# Designing a minibinder against D-aminoacyl-tRNA deacylase

The target is D-aminoacyl-tRNA deacylase from a Marinimicrobia bacterium: MRLVVQRVDEAFTTLDGVVENRIARGLLIFVAVEDNDTFEKVHKMALKVLKLRIFNDVSSKMNYSVQDIKGELLIISQFTLLADCLRGNRPSFLRSGEPIHAKKIYNEFVNYTYNETKLIKSGQFGSNIKVHSVNSGPATFIIDM

The starting binder has 69 residues: SDENDEYIIHAIFWLPDLKKTVEFVVDIKDSLKDPDDNDFEADTDDPEVLEEGLKLLKSFIKSFLGLDN

Modelled complex:
């Protein structure tokens, strides 16, 4: 699985021009699922992201987790993170998981994270949305498992 | 148990005192016990940027692997 984790001052989605999900300070997380992803790997990744200390303390040191600052999470499914663009101008998505499996794994990531923190919003798997964000910093992390 | 899970991480940090961004690519495993035993690539050769950026990278690796106190 691949995550893109971005520290944000705010983020929101629109569906058909209407704001659907909005967060203030926290994390914007894009998720791409592969066929070999399991519930166990997803649970492990959710806990790592929640414990990751990437928010500044009073001394401007990255010492707080999103949970320490009571920040919010916006989780979005994004299979295009698995694009291979190195072999021409047309992206290849051969790493992307089978859609039924990918939906199950994505929903498990969202549900498991919700059980750990209630400060979460998520996009529906396969939904055609616009994502708006204000990156903080930046502090951006691409995590391949 | 997935103790041998491996991660490739691209980490982008803002260095406020230097007013610069640094990017690292690091390959780490859950079994790693010493954060200094990682292999990394950086987008810069500047010693001052590397010194400050590596402090943040080590802190990130510790928290990602659960090695911080």
């Amino acid at each position: 699985m691949r995550l893109v984790v971005q520290r944000v001052d705010e983020a929101f989605t629109t569906l058909d021009g209407v704001v659907e999900n909005r967060i203030a300070r926290g994390l914007l997380i894009f998720v791409a699922v592969e066929d070999n992803d399991t519930f166990e790997k997803v649970h492990k990744m959710a806990l790592k992201v929640l414990k990751l200390r990437i928010f500044n303390d009073v001394s401007s040191k990255m010492n707080y987790s999103v949970q320490d600052i009571k920040g919010e999470l916006l989780i979005i499914s994004q299979f295009t993170l698995l694009a291979d663009c190195l072999r021409g101008n047309r992206p290849s998505f051969l790493r992307s998981g089978e859609p039924i499996h990918a939906k199950k794994i994505y929903n498990e990531f969202v549900n498991y994270t919700y059980n750990e923190t209630k400060l979460i919003k998520s996009g529906q798997f396969g939904s055609n949305i616009k994502v708006h964000s204000v990156n903080s910093g930046p502090a951006t992390f691409i995590i391949d498992m | 148990s997935d103790e041998n899970d491996e991660y490739i991480i691209h980490a982008i940090f803002w260095l406020p005192d230097l007013k610069k961004t640094v990017e690292f690519v690091v390959d780490i495993k859950d079994s790693l016990k010493d954060p200094d035993d990682n292999d990394f690539e950086a987008d810069t050769d500047d010693p001052e940027v590397l010194e400050e950026g590596l402090k943040l990278l080590k802190s990130f690796i510790k928290s990602f692997l659960g090695l911080d106190n």

The binder's first strand pairs with the target's C-terminal strand, making backbone hydrogen bonds from Pro138 to Asp144. Beside it, the binder's helix covers target Leu52, Met62, Phe141 and Ile143, a hydrophobic patch edged by target Lys44, Lys48 and Arg53.

All structures and effects on binding here are computed predictions, and none has been measured. Each candidate makes substitutions in the reference, the best binder so far, and is compared with it.

## Candidate 1

Trp14 to Tyr changes a strand residue lying against target Gly137 and Pro138. Phe64 to Trp enlarges a helix residue touching target Lys48, Leu52 and Ile143. Predicted affinity is about the same, so the reference stays.

Tyr14 keeps the backbone bond to target Pro138 but no longer packs against it, and Trp64 trades target Leu52 for Met45. Both positions seem to tolerate another aromatic, unless the effects cancel.

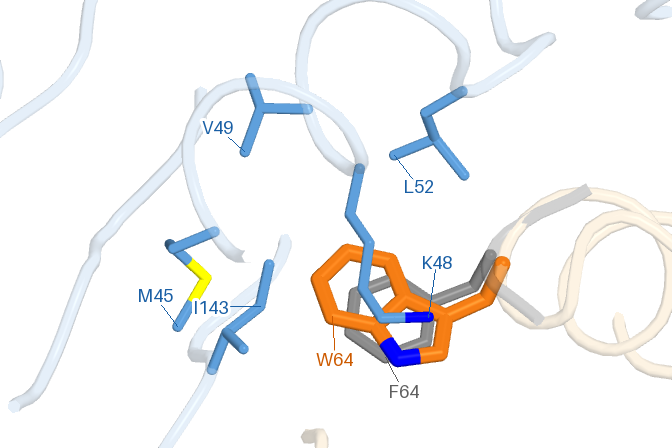
Phe64 to Trp beside target Met45, Lys48, Leu52 and Ile143, with the old side chain gray, the new one orange and the target's residues blue. In every panel, a dashed line is a polar contact in that particular model; the description keeps to bonds found in a majority of the models.

## Candidate 2

His10 to Asn, Ala11 to Ile and Ile12 to Ala alter the strand where it meets target Ile142, Phe141 and Thr140, respectively. Ala42 to Thr lies off the interface. The predicted loss is large.

No reliable bound arrangement emerges. Reshaping consecutive side chains may disturb the strand pairing, though none can be singled out.

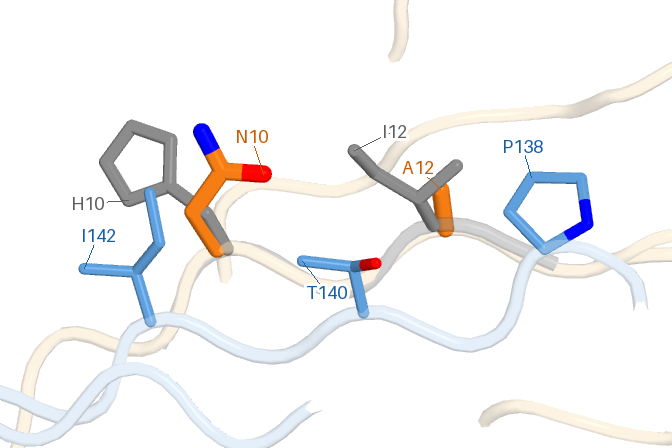
Ile12 to Ala and His10 to Asn, overlaid on the reference pose near target Pro138, Thr140 and Ile142.

## Candidate 3

Ile12 to Ala shortens the side chain on target Thr140. Ser63 to Tyr and Phe64 to Leu change helix residues around target Leu52, and Asp68 to Glu lengthens the salt-bridge partner of target Arg53. Predicted affinity is far lower.

The binder's placement becomes uncertain. Ser63 hydrogen-bonds to the backbone of target Arg53, and a tyrosine may not fit so close.

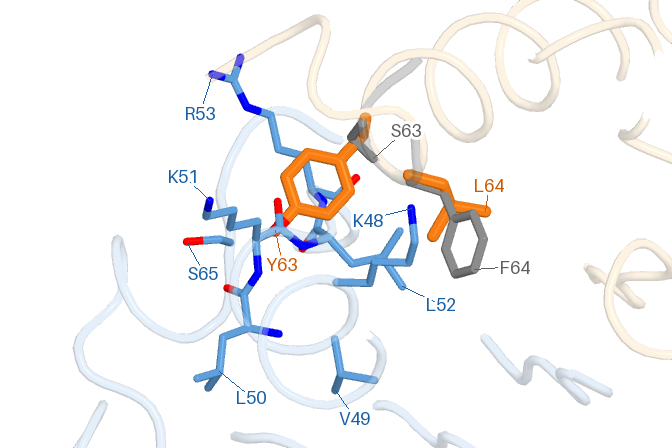
Ser63 to Tyr and Phe64 to Leu, superposed on the reference pose by target Lys48, Leu52 and Arg53.

## Candidate 4

Ala11 to Pro changes a mid-strand residue resting on target Phe141. This alone brings a large predicted loss.

The model finds no convincing complex. Proline lacks an amide hydrogen and restricts the backbone, so it probably distorts the pairing strand.

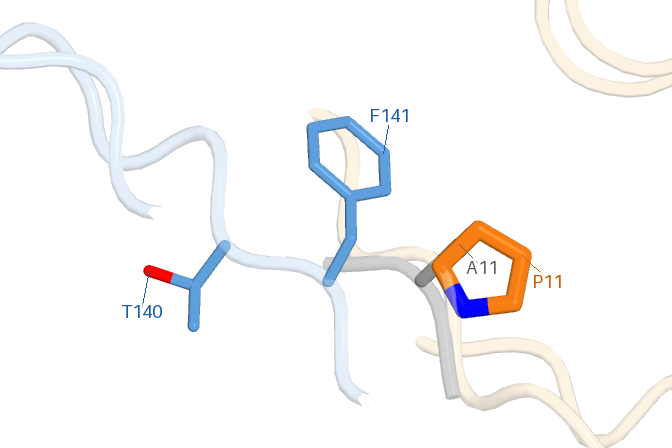
Ala11 to Pro, laid onto the reference pose beside target Thr140 and Phe141.

## Candidate 5

Ser1 to Arg changes a residue that only grazes target Glu40, and Tyr7 to Glu replaces a ring touching target Met45, Lys48 and Met145. Trp14 to Val and Leu56 to Val shrink side chains on target Pro138 and Met62, respectively. Predicted affinity falls sharply.

The docking is unresolved, plausibly because hydrophobic surface disappears in several places at once.

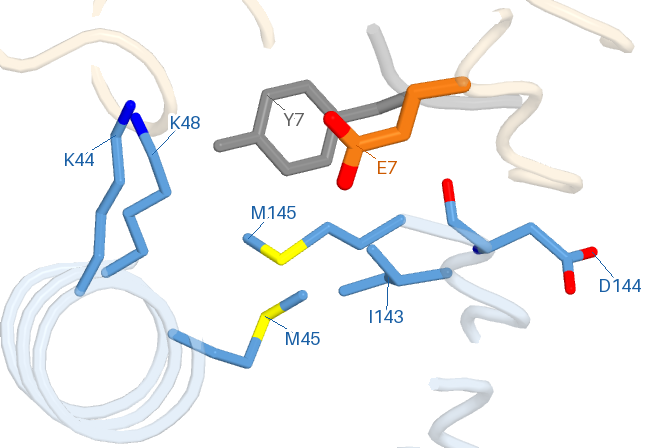
Tyr7 to Glu, overlaid on the reference pose among target Met45, Lys48 and Met145.

## Candidate 6

Asp5 to Gln neutralizes a loop residue salt-bridged to target Lys44, and His10 to Arg changes the strand residue against target Ile142. The result is a predicted gain, and this becomes the reference.

Gln5 gives up the salt bridge and lies against target Met145, while Arg10 keeps the histidine's backbone bond and packing. An exposed salt bridge may be worth little here, but the pair does not reveal which substitution helps.

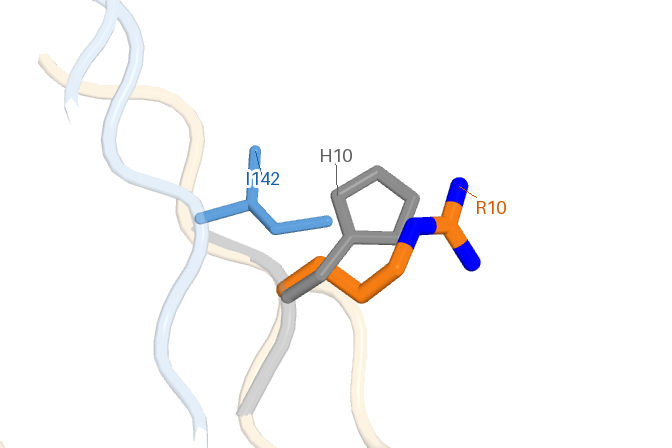
His10 to Arg next to target Ile142.

## Candidate 7

Glu6 to Lys reverses a charge at the interface's fringe, and Asp30 to Arg reverses one paired with target Lys44 and Lys48. Phe60 to Tyr adds a hydroxyl near target Leu52, Ile54 and Phe141, while Phe64 to Leu removes the neighboring ring. A large predicted loss follows.

No pose is dependable. Arg30 would face lysines, so repulsion may compound a poorer hydrophobic fit.

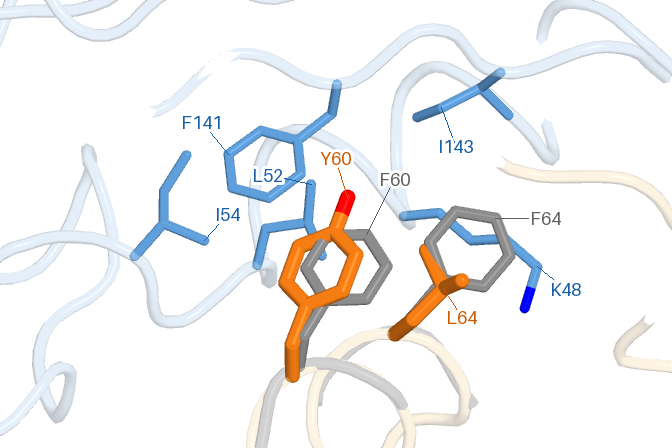
Phe64 to Leu and Phe60 to Tyr, superposed on the reference pose near target Leu52, Phe141 and Ile143.

## Candidate 8

Phe13 to Leu trims a strand residue touching target Met62 and Phe141. Predicted affinity is higher, and Leu13 is carried forward.

The leucine retains target Phe141 but lets go of Met62. Contacts alone do not explain the improvement; perhaps the smaller side chain lets strand and helix settle more comfortably.

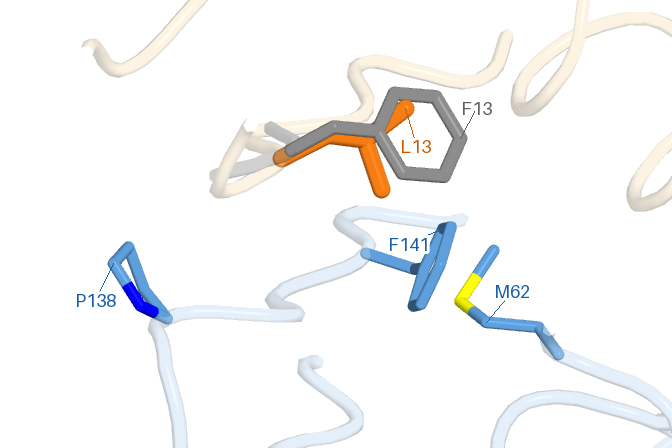
Phe13 to Leu among target Met62, Pro138 and Phe141.

## Candidate 9

Ile12 to Tyr and Leu13 to Ile change the strand opposite target Thr140 and Phe141. Asp30 to Pro removes the partner of target Lys44 and Lys48, and Phe60 to Trp enlarges the ring on target Leu52 and Phe141. Predicted affinity is much lower.

Trp60 reaches target Ile54 and the Arg53 backbone, and binder Asp17 pairs with target Lys61. However, position 30's salt bridges vanish, Tyr12 no longer packs against target Thr140, and binder Tyr7 leaves target Met45. The new contacts apparently cannot compensate.

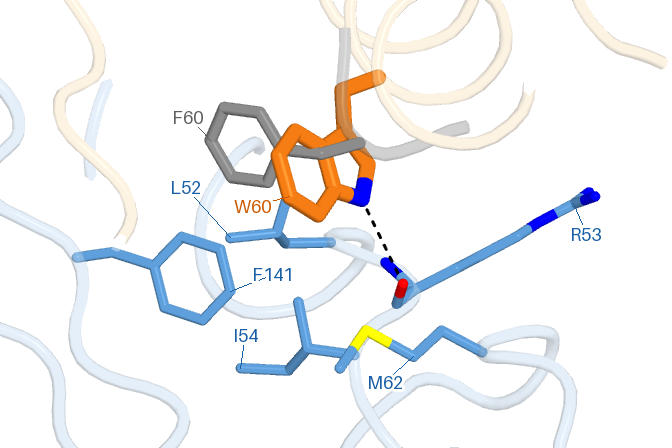
Phe60 to Trp near target Leu52, Arg53, Ile54 and Phe141.

## Candidate 10

Gln5 to Asp restores the original residue where glutamine touches target Met145. This gives a predicted loss.

Asp5 regains the salt bridge to target Lys44 and still touches Met145, so the contacts do not account for it. The isolated reversal does suggest that Gln5 contributed in candidate 6, perhaps by easing charge crowding in the binder's acidic N-terminus.

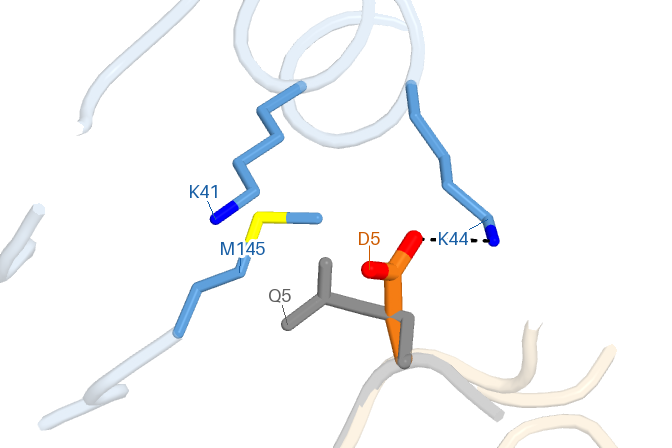
Gln5 to Asp beside target Lys41, Lys44 and Met145.

## Candidate 11

Gln5 to Asp, Arg10 to His and Leu13 to Phe restore the starting residues at target Met145, Ile142 and Phe141, respectively. Ile12 to Leu reshapes the side chain on target Thr140. Predicted affinity is lower.

Leu12 adds a contact with target Pro138, and Phe13 recovers target Met62. The reversals at 5 and 13 could explain the decline, leaving Leu12's own effect unknown.

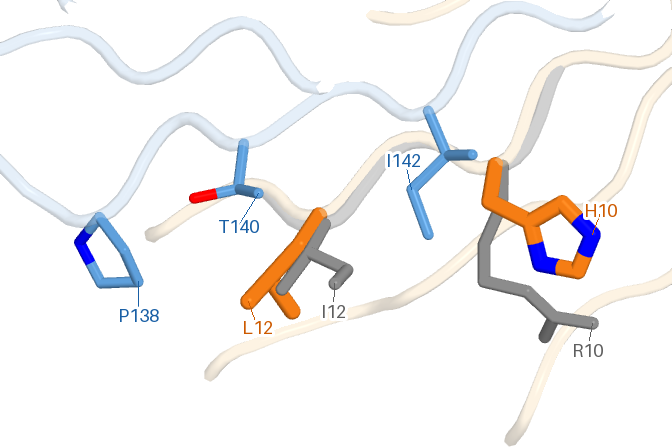
Ile12 to Leu and Arg10 to His along target Pro138, Thr140 and Ile142.

## Candidate 12

Ala11 to His puts a polar ring where a methyl group meets target Phe141. The predicted loss is large.

His11 still touches that phenylalanine, but probably crowds a tight, nonpolar space. The proline and isoleucine variants are also consistent with a position suited to alanine, although isoleucine was never tested alone.

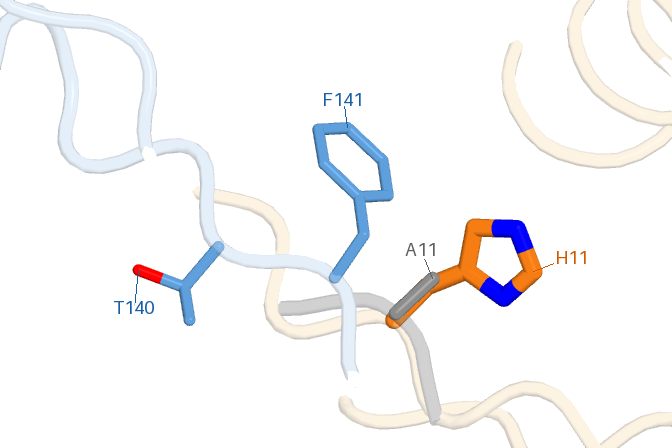
Ala11 to His beside target Thr140 and Phe141.

## Candidate 13

Ile12 to Phe and Leu13 to Ile alter the residues on target Thr140 and Phe141. Asp30 to Gln neutralizes the partner of target Lys44 and Lys48, and Phe60 to Ile removes the ring on target Leu52 and Phe141. Predicted affinity drops steeply.

Gln30 makes no lasting target contact, Ile60 loses target Phe141, and binder Tyr7 again leaves target Met45. The resemblance to candidate 9 suggests a shared cause, but both change the same positions, so Asp30 is only one suspect.

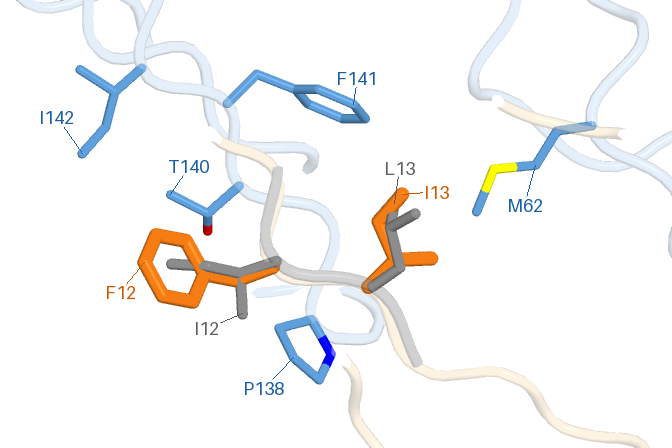
Ile12 to Phe and Leu13 to Ile near target Met62, Thr140 and Phe141.

## Candidate 14

Ile8 to Thr changes a residue backbone-bonded to target Asp144. In the helix, Leu56 to Glu, Ser63 to Gly and Phe64 to Pro replace residues touching target Met62, Arg53 and Leu52, respectively. Together they produce a large predicted loss.

The binder has no well-defined placement. Adjacent glycine and proline probably unravel the helix end while stripping its contacts.

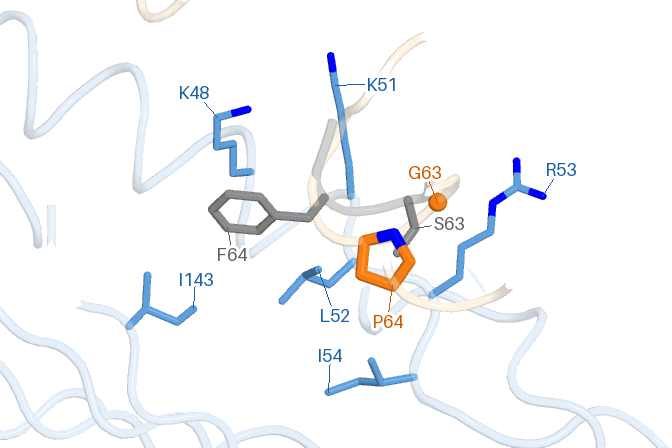
Phe64 to Pro and Ser63 to Gly, overlaid on the reference pose by target Lys48, Leu52 and Arg53.

## Candidate 15

Tyr7 to Val and Phe64 to Lys replace the rings flanking target Lys48, which also touch target Met45 and Ile143, respectively. Predicted affinity is far lower.

No trustworthy complex forms in the model. Valine likely falls short of the tyrosine's reach, and lysine brings positive charge to a hydrophobic patch with a basic rim.

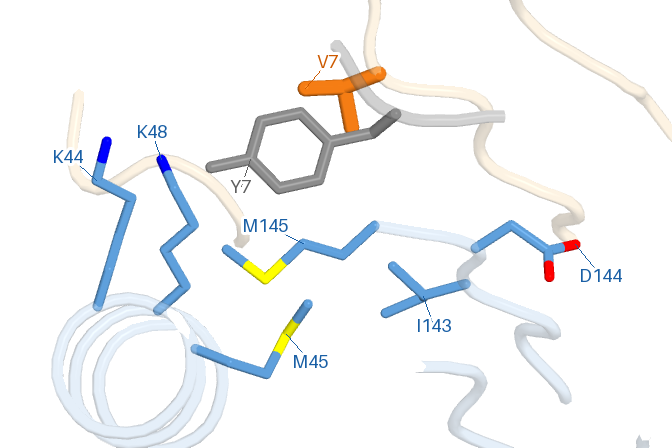
Tyr7 to Val, laid onto the reference pose near target Met45, Lys48 and Met145.

## Candidate 16

Glu6 to Gly changes a residue just brushing target Asp144 and Met145. Asp27 to Arg and Pro47 to Glu lie off the interface, and Leu56 to Pro changes a helix residue on target Met62. There is a predicted gain, and all four are kept.

Pro56 still touches target Met62, binder Ser59 now hydrogen-bonds to the target Arg53 backbone, and binder Phe64 reaches target Met45. Proline usually strains a helix, but here may adjust its seating; the individual contributions remain unknown.

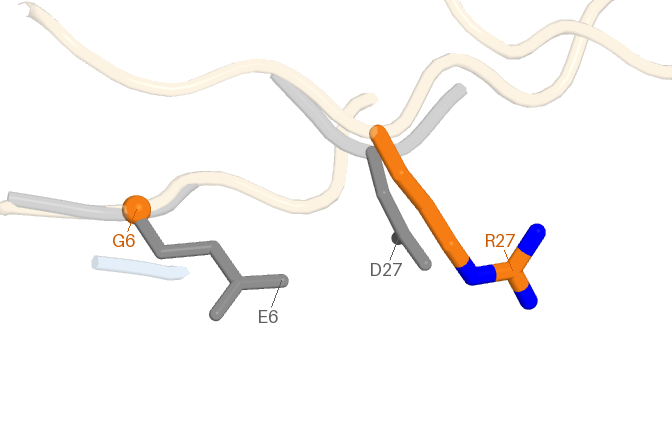
Glu6 to Gly and Asp27 to Arg, with no target residue close enough to be drawn.

## What the target wants

Candidate 16 is the best design overall, with a confidently modelled interface and predicted affinity far above the start: SDENQGYIIRAILWLPDLKKTVEFVVRIKDSLKDPDDNDFEADTDDEEVLEEGLKPLKSFIKSFLGLDN

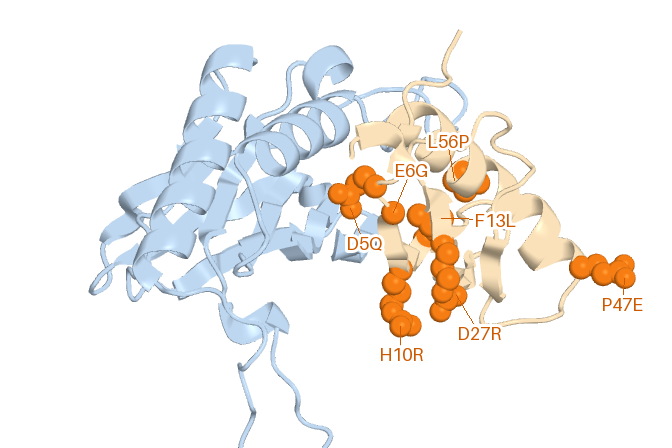
The final complex, with the target pale blue, the binder pale orange and side chains that differ from the start as orange spheres.

The predictions favor an unbroken binder strand, with positions 8, 10, 12 and 14 backbone-bonded to the target. Along it, they prefer small Ala11 and medium-sized Leu13 against target Phe141, with neutral Gln5 in the preceding loop.

They also appear to favor aromatics at binder positions 7, 14, 60 and 64, small Ser63 against the target backbone, and acidic Asp30 and Asp68 facing the basic rim. That evidence is weaker, since these positions only changed alongside others.

The predictions argue against proline or histidine at 11, and against combinations that strip the aromatic cover or remove Asp30's charge. An added contact or salt bridge does not by itself raise predicted affinity.